The site on the toxin HigB-2 posed a problem of mixed chemistry. Its helices and strands presented phenylalanines, leucines and tyrosines alongside lysines, arginine and glutamates, so a binder had to cover nonpolar surface while accommodating charges of both signs.

Target sequence: MKFKTTSVFDKRIKKLLTEEEHTQMRQALADNPGFGVVMKNTGGVRKLRWAVGKKGKSGGARIIYYWHNAETENDEIYLLFAFLKKEQDNLTGKQKVELKKFIESEYKYEQDNE

Starting nanobody (VHH) sequence: EVQLVESGGGLVQAGGSLRLSCAASGFTLNYANTTWYRQAPGKEREWVAAIAPVDITFYADSVKGRFTISRDNSKNTVYLQMNSLKPEDTAVYYCNVDSVGRRSGKFDYWGQGTQVTVSS

Predicted complex (target, then binder):
Amino acid sequence: MKFKTTSVFDKRIKKLLTEEEHTQMRQALADNPGFGVVMKNTGGVRKLRWAVGKKGKSGGARIIYYWHNAETENDEIYLLFAFLKKEQDNLTGKQKVELKKFIESEYKYEQDNE
Amino acid sequence: EVQLVESGGGLVQAGGSLRLSCAASGFTLNYANTTWYRQAPGKEREWVAAIAPVDITFYADSVKGRFTISRDNSKNTVYLQMNSLKPEDTAVYYCNVDSVGRRSGKFDYWGQGTQVTVSS
């Protein structure tokens, strides 16, 4: 299982989770990549709700990720975004359409060529 | 050849506004993460604002409500609109672009910076 992140995700997750909470979240996804709920109309992007310790009393974190299960490679998990429920609980319909285009362009490219 | 060029910096009085631009050439910004950082003399580089794919935006607490990040894909440019500027916003502002995409591969580009000076 490979995890890939961006600098934006890394900065946000350090503000939202302790190191221990972050490790537990990654382990849960390693054990079950399908743990998050698939968001409709996003091309398979998932939303995982993760409890923030006692400091995150305004609600849990939302981890937005894509699980790539290529036929010829090990599973990869792309950790795309992280935010609090109070910041944004769900993507808008317009954002989901754009996210689907992004996923199809950047993560499903090999399927289109083969 | 890949370049990021910041512009729009300058001298402005407290309470004023500036708009910074980060223009890219040699690659496209539309599916990359673009982040503004700033660094004041003698201090560590500070994260300011970011725009991710699908125009999801994030701000440091110190600039939230005053700064707005946006992207114009037709000009391959990201902007930072800075309003209600304070002397503590004085710094060199840097644009960073990185990717998470499989097709585009991994990249991480930095501009040379643009100076913002806010006088009291």

All structures and changes in binding described here were computed predictions, not measurements. Residues are numbered sequentially along each chain, without an antibody numbering scheme. Mutations were always in the binder, and target residues are identified as such. Each mutant was made from the running best, initially the starting design.

## Mutant 1: I56D, R102Q, R103L

In CDR2, I56 lay against target F81. In CDR3, R102 formed salt bridges with target E73, E76 and E110, while R103 touched target E106 and Y109. Relative to the running best, predicted binding deteriorated sharply. No reliable complex emerged. Charging a nonpolar contact and removing salt bridges were both plausible causes.

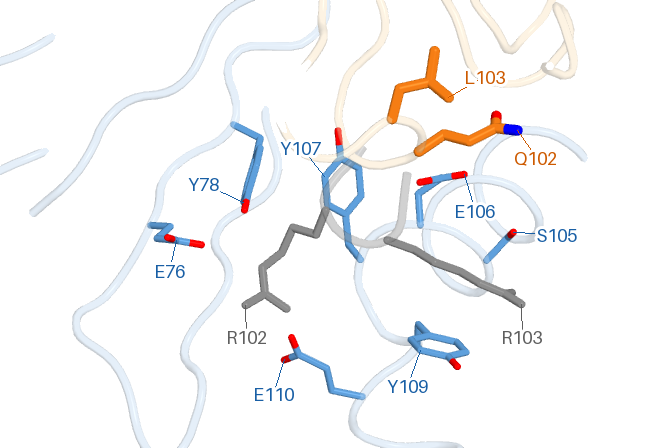
R102Q and R103L overlaid on the earlier pose near target E76, E106 and E110, with old side chains gray, new ones orange and target residues blue. Throughout, dashed lines are the polar contacts of just the one model drawn; the discussion ignores those that don't recur across predictions.

## Mutant 2: I56L

This mutation exchanged the isoleucine on target F81 for its isomer. Predicted affinity increased, and the mutant became the running best. L56 kept that contact and reached target Q88, while binder F58 gained target F83. Moving the branch point outward probably improved the fit without sacrificing nonpolar character.

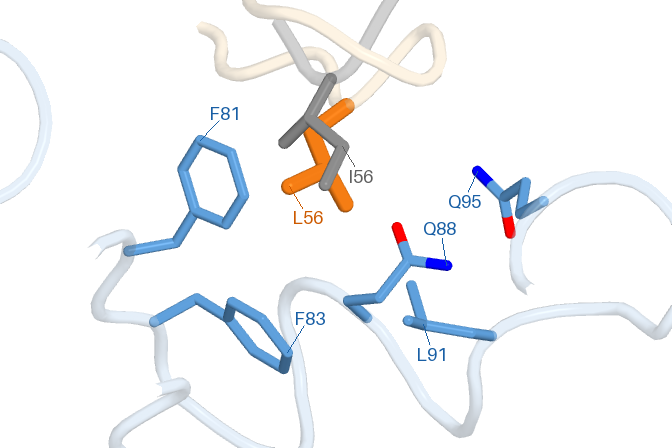
I56L among target F81, F83, Q88 and L91.

## Mutant 3: A52T, S99V, R103L

A52 in CDR2 sat against target V8 and F81. The backbones of S99 and R103 in CDR3 hydrogen-bonded to target S7 and E106, respectively. In modelled binding, the advantage went heavily to the running best. The mutant could not be placed with confidence, leaving no contacts to explain the loss.

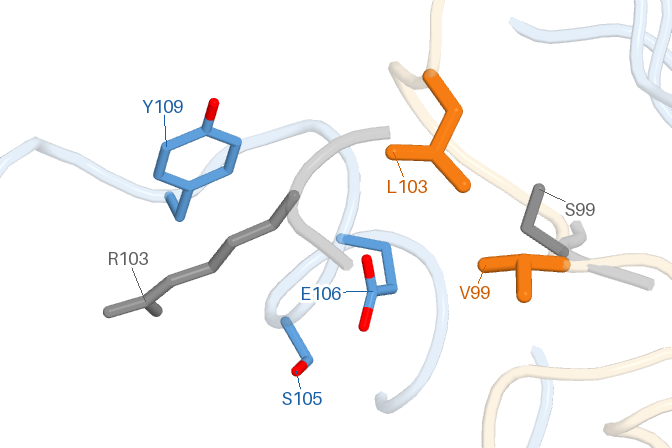
R103L and S99V overlaid on the earlier pose, with target S105, E106 and Y109.

## Mutant 4: Y31W, A52M, F58L

Y31 in CDR1 touched target F102, S105 and E106. In CDR2, A52 met target V8 and F81, and F58 met target R12 and F83. Expected affinity was greatly lowered. W31 retained only target F102, L58 retained only target R12, and M52 scarcely reached its neighbors. All three positions lost packing, suggesting a poorer match of shape.

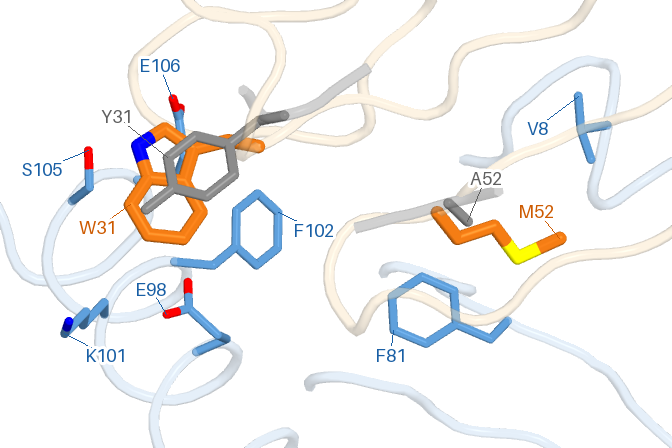
Y31W and A52M with target V8, F81 and F102.

## Mutant 5: Y31K, D98W, S99L

Y31 rested on the target helix around F102. In CDR3, D98 and S99 hydrogen-bonded to target S7, and D98 also paired with target K11. The prediction was a large regression from the running best. No dependable pose was found, though placing bulky nonpolar groups in a polar region may have contributed.

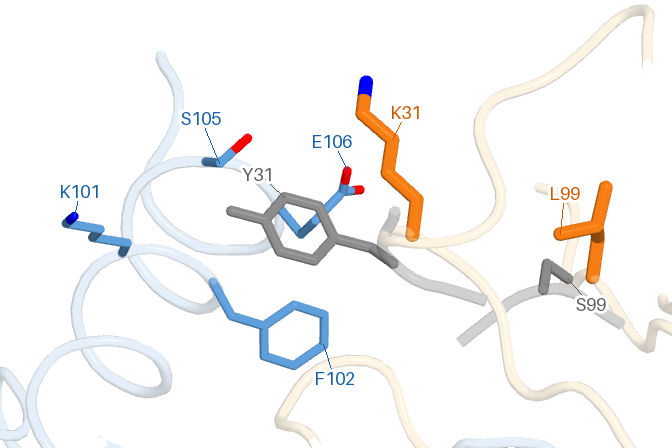
Y31K and S99L overlaid on the earlier pose, with target K101, F102, S105 and E106.

## Mutant 6: P53Y, G101P, R102G

P53 in CDR2 touched target F81 and F102. In CDR3, G101 only grazed the surface, whereas R102 lay against target Y78 and Y107. Computed binding deteriorated. Y53 added target L99 and the P101 backbone bonded to target Y107, but G102 made almost no contact. Losing the arginine may have outweighed the gains.

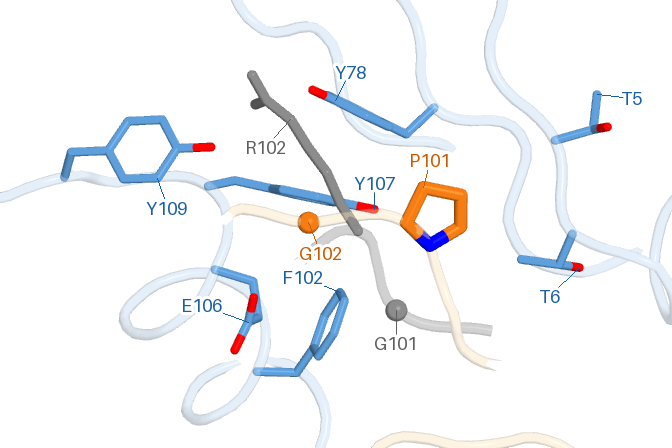
R102G and G101P near target Y78, E106 and Y107.

## Mutant 7: N33D

N33 in CDR1, which touched target V8, was replaced by its acidic counterpart. Predicted affinity decreased relative to the running best. D33 kept that contact and added a hydrogen bond to target T6, so the contacts did not explain the decline. Partly desolvating a carboxylate was one possible cost.

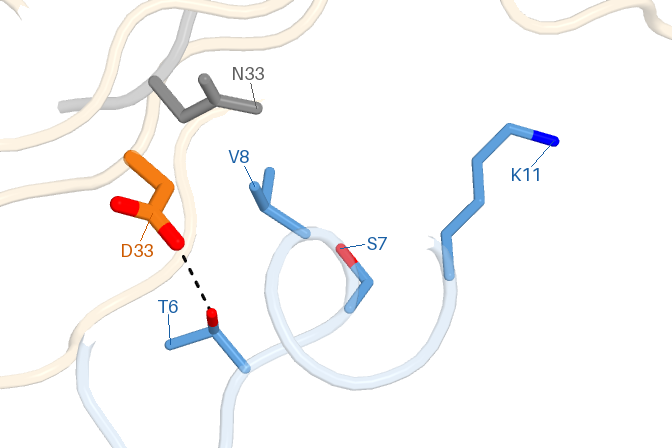
N33D beside target T6, S7, V8 and K11.

## Mutant 8: N33D, P53F, G101K

N33 touched target V8, P53 met target F81 and F102, and G101 brushed the region around target E106. The advantage in predicted binding went to the mutant, and all three mutations were carried forward. F53 packed against target L99 and F102, K101 lay against target E106, and D33 stayed on target V8. Since N33D alone had been unfavorable, the phenyl ring, the lysine or both probably supplied the gain or changed how the aspartate fitted.

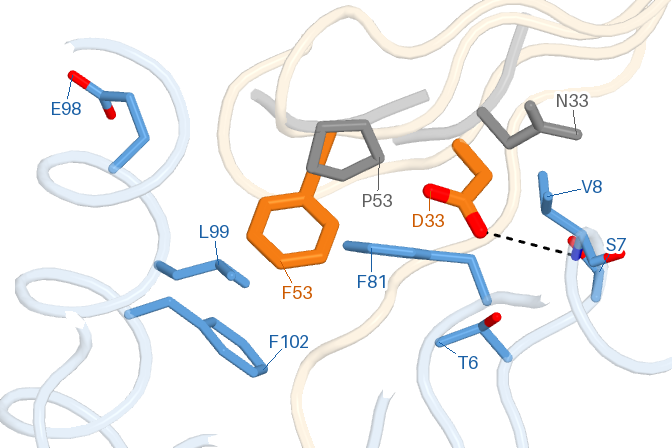
P53F and N33D with target V8, F81, L99 and F102.

## Mutant 9: A52P, F53I, Y59H

Within CDR2, F53 covered target L99 and F102, while A52 skimmed target V8 and F81 and Y59 skimmed target R12. Modelled affinity was lowered. P52 met target V8 and H59 remained peripheral, but I53 lost target L99. The shorter, branched side chain may have been unable to span the patch.

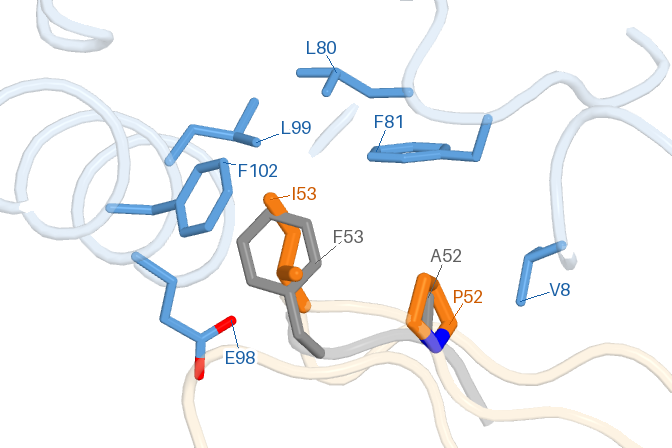
F53I and A52P with target V8, L99 and F102.

## Mutant 10: V54F

V54 in CDR2 contacted target F81, E98 and L99. Predicted binding showed essentially no change, and the running best was retained. F54 exchanged target E98 for L91 and kept the other partners. The position apparently had room for a ring without requiring one.

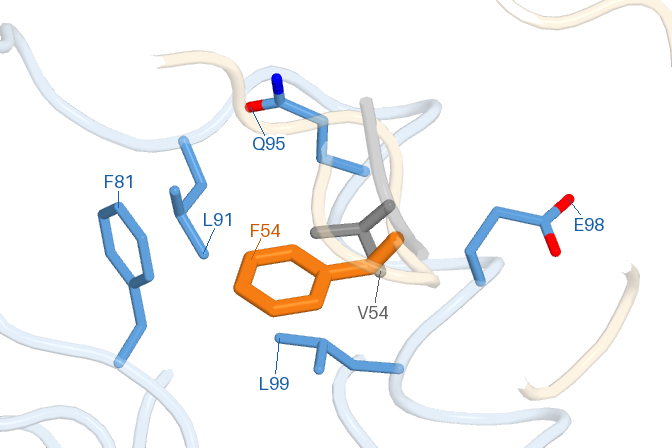
V54F among target F81, L91, E98 and L99.

## Mutant 11: Y31H, A50L, L56R

Y31 touched target F102, A50 in CDR2 lay just within reach of target V8, and L56 nestled among target F81, Q88, L91 and Q95. Expected binding deteriorated severely. With no trustworthy pose, a charge in the leucine's niche and crowding at position 50 remained only conjectures.

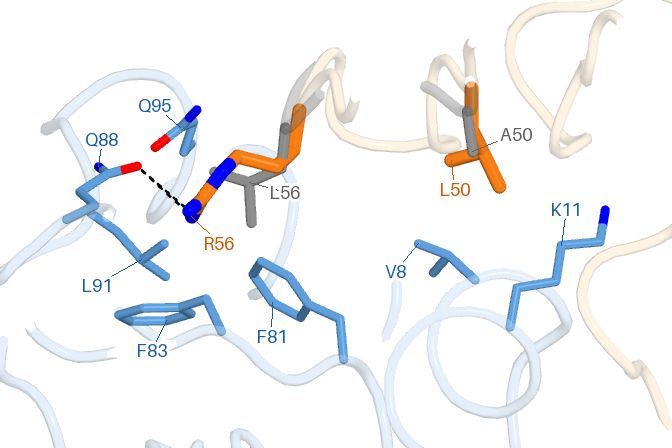
L56R and A50L overlaid on the earlier pose, with target V8, F81, Q88 and L91.

## Mutant 12: Y31L, F53Y, K101S

Y31 and F53 shared target F102, F53 also reached target L99, and K101 lay on target E106. Computed affinity decreased greatly. L31 and Y53 both held target F102, and S101 hydrogen-bonded to target E106. Y53 missed target L99 and a positive charge was gone, but these modest changes did not fully explain so large a loss.

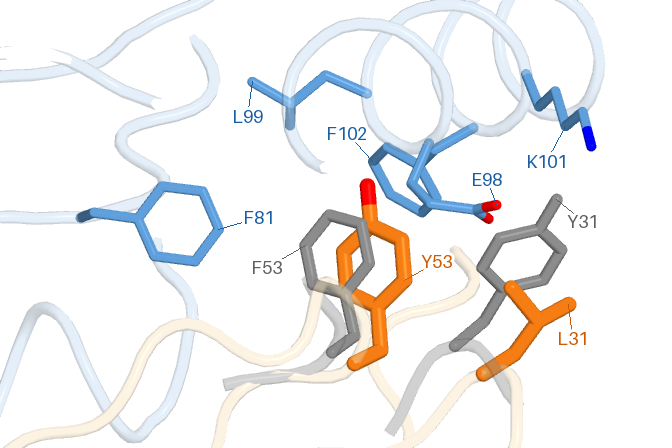
F53Y and Y31L near target L99, K101 and F102.

## Mutant 13: D33A

This mutation removed the carboxylate from D33, which rested on target V8. Predicted binding favored the running best by a wide margin. A33 hardly touched target S7 and V8, and binder F53 lost target L99. The aspartate may therefore have helped to seat the neighboring loops.

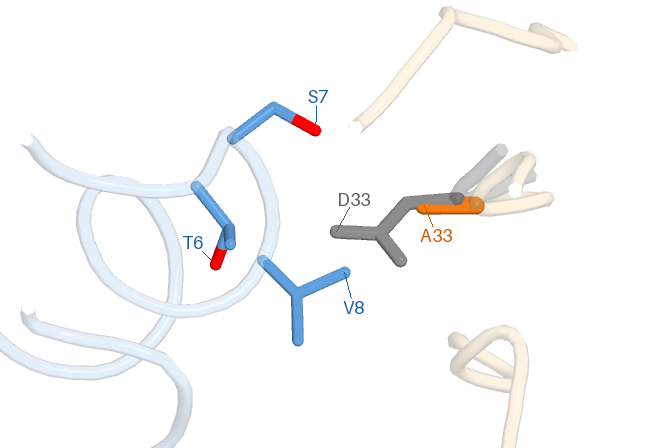
D33A beside target T6, S7 and V8.

## Mutant 14: Y31D, D33S, R102V

Y31 touched target F102, D33 touched target V8, and R102 formed a salt bridge with target E76. Modelled affinity was sharply lowered. D31 and S33 made only glancing contact, while V102 met target Y78 and Y107 without the salt bridge. Shortening any of these side chains could have contributed.

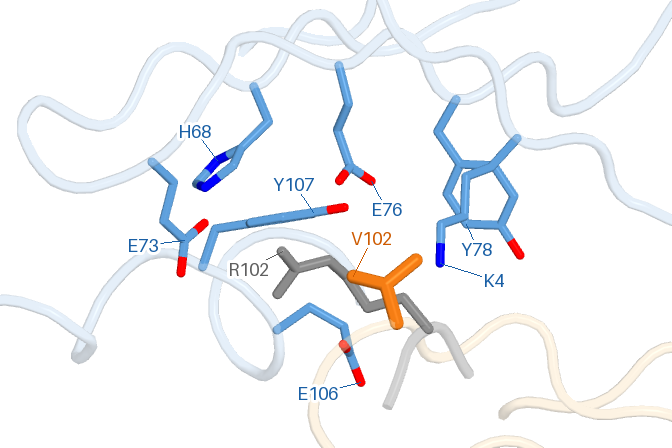
R102V near target K4, E76, Y78 and Y107.

## Mutant 15: Y31F

Y31, lying against target F102, lost its hydroxyl group. The prediction was no appreciable change from the running best, which was kept. F31 touched target K101 and S105 as well as F102, suggesting that the ring sufficed and the hydroxyl was dispensable.

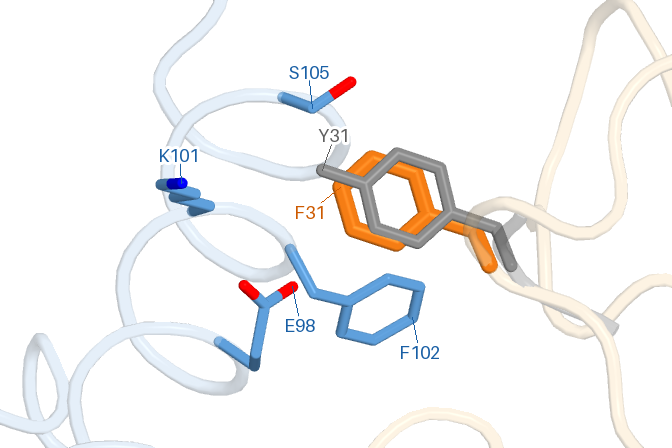
Y31F beside target K101, F102 and S105.

## Mutant 16: D98G

D98 touched and hydrogen-bonded to target S7. Predicted binding persisted almost unchanged, and the mutation was not retained. G98 made little contact, but the backbone of binder S99 bonded to target S7, and binder N96 bonded to target K11. These interactions may have compensated.

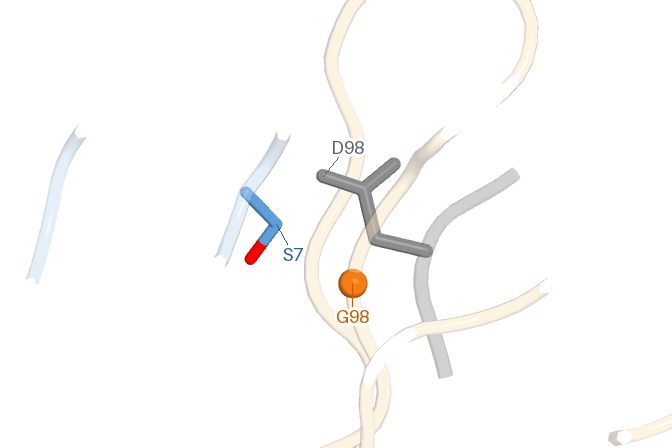
D98G beside target S7.

## Mutant 17: D33I, F53L, R103Y

D33 met target V8, F53 met target L99 and F102, and R103 paired with target E110. Expected affinity decreased steeply. I33 touched target T6 and V8, L53 lost target L99, and Y103 replaced the salt bridge with a hydrogen bond. Reduced coverage of the nonpolar patch and weaker charge pairing were possible reasons.

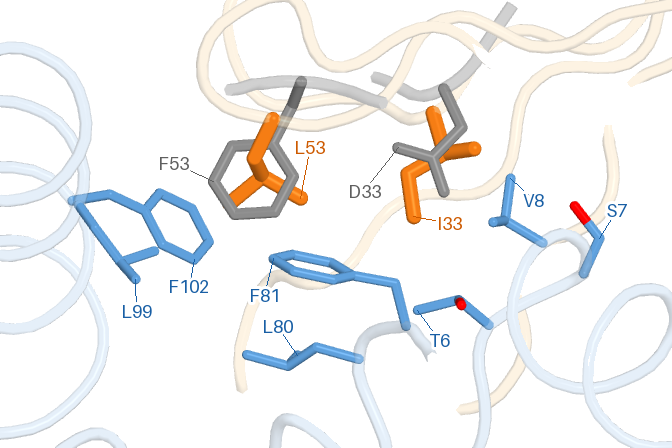
D33I and F53L with target T6, V8, L99 and F102.

## Mutant 18: Y59R

Y59 lay at the edge of the interface, just brushing target R12. In computed binding the comparison was roughly a tie, and the running best stood. R59 was equally marginal, probably too far out for its chemistry to matter much.

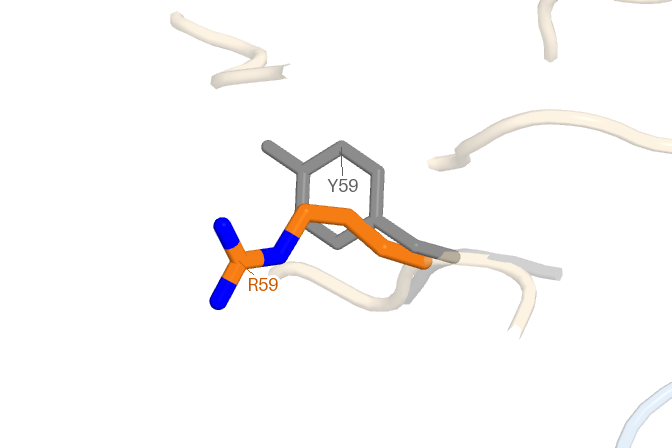
Y59R, with no target residue close enough to be drawn.

## Mutant 19: Y31F, V54F, D55G

Y31 touched target F102, V54 met target F81, E98 and L99, and D55 in CDR2 grazed target Q95. Predicted affinity was raised, and the mutant became the running best. F31 added target K101 and S105, F54 added target L91, and G55 stayed peripheral. Each phenylalanine had been neutral alone, so the gain presumably came from the glycine or from the combination. Glycine may have relaxed the loop, or helped by removing a charge near target E98.

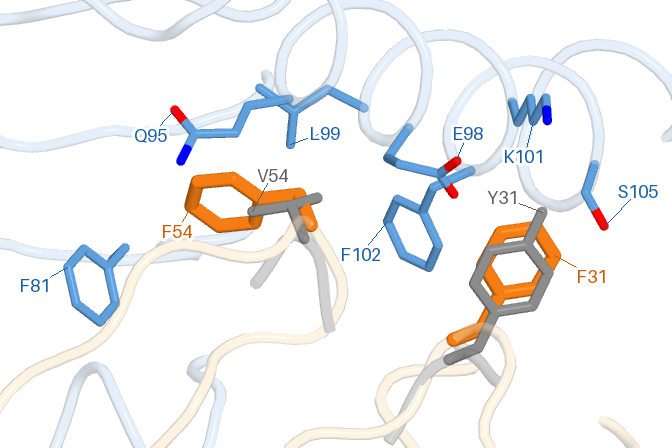
V54F and Y31F with target F81, E98, L99 and F102.

## What the target wanted

The best design overall carried Y31F, N33D, P53F, V54F, D55G, I56L and G101K. Its interface was confidently modelled, and it was predicted to bind far better than the starting nanobody.

Final sequence: EVQLVESGGGLVQAGGSLRLSCAASGFTLNFADTTWYRQAPGKEREWVAAIAFFGLTFYADSVKGRFTISRDNSKNTVYLQMNSLKPEDTAVYYCNVDSVKRRSGKFDYWGQGTQVTVSS

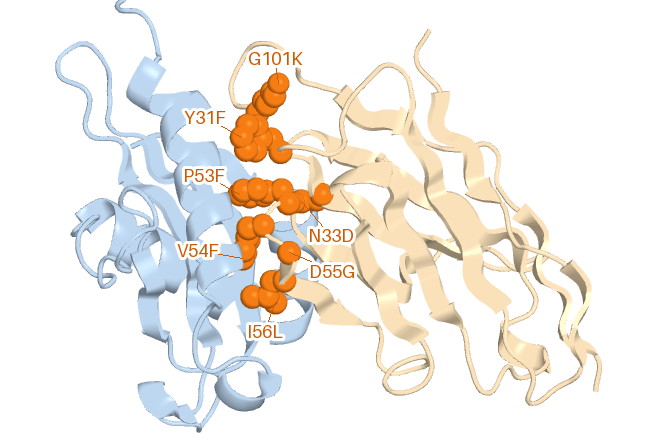
The final complex, with the target pale blue, the binder pale orange and side chains that differ from the start as orange spheres.

The predictions favored a nonpolar CDR2 spread over target F81, L91, L99 and F102. Phenylalanine suited binder position 53, leucine bettered isoleucine at 56, and either valine or phenylalanine served at 54. The best design also had small residues at 52 and 55 and kept F58. In CDR1, tyrosine or phenylalanine at 31 covered target F102. Position 33, against target V8, depended on context: asparagine was preferred to aspartate early, but aspartate was strongly preferred to alanine later.

In CDR3, the favored design set K101, R102 and R103 against the target's acidic E73, E76, E106 and E110, with R102 combining salt bridges, hydrogen bonds and packing on tyrosines. Binder positions 59 and 98 each tolerated a very different side chain.

The predictions disfavored trimming position 33 to alanine. They also disfavored mutants that charged position 56, enlarged 52, replaced F53 or removed either CDR3 arginine, although these changes were tested only alongside others and their individual costs remained uncertain.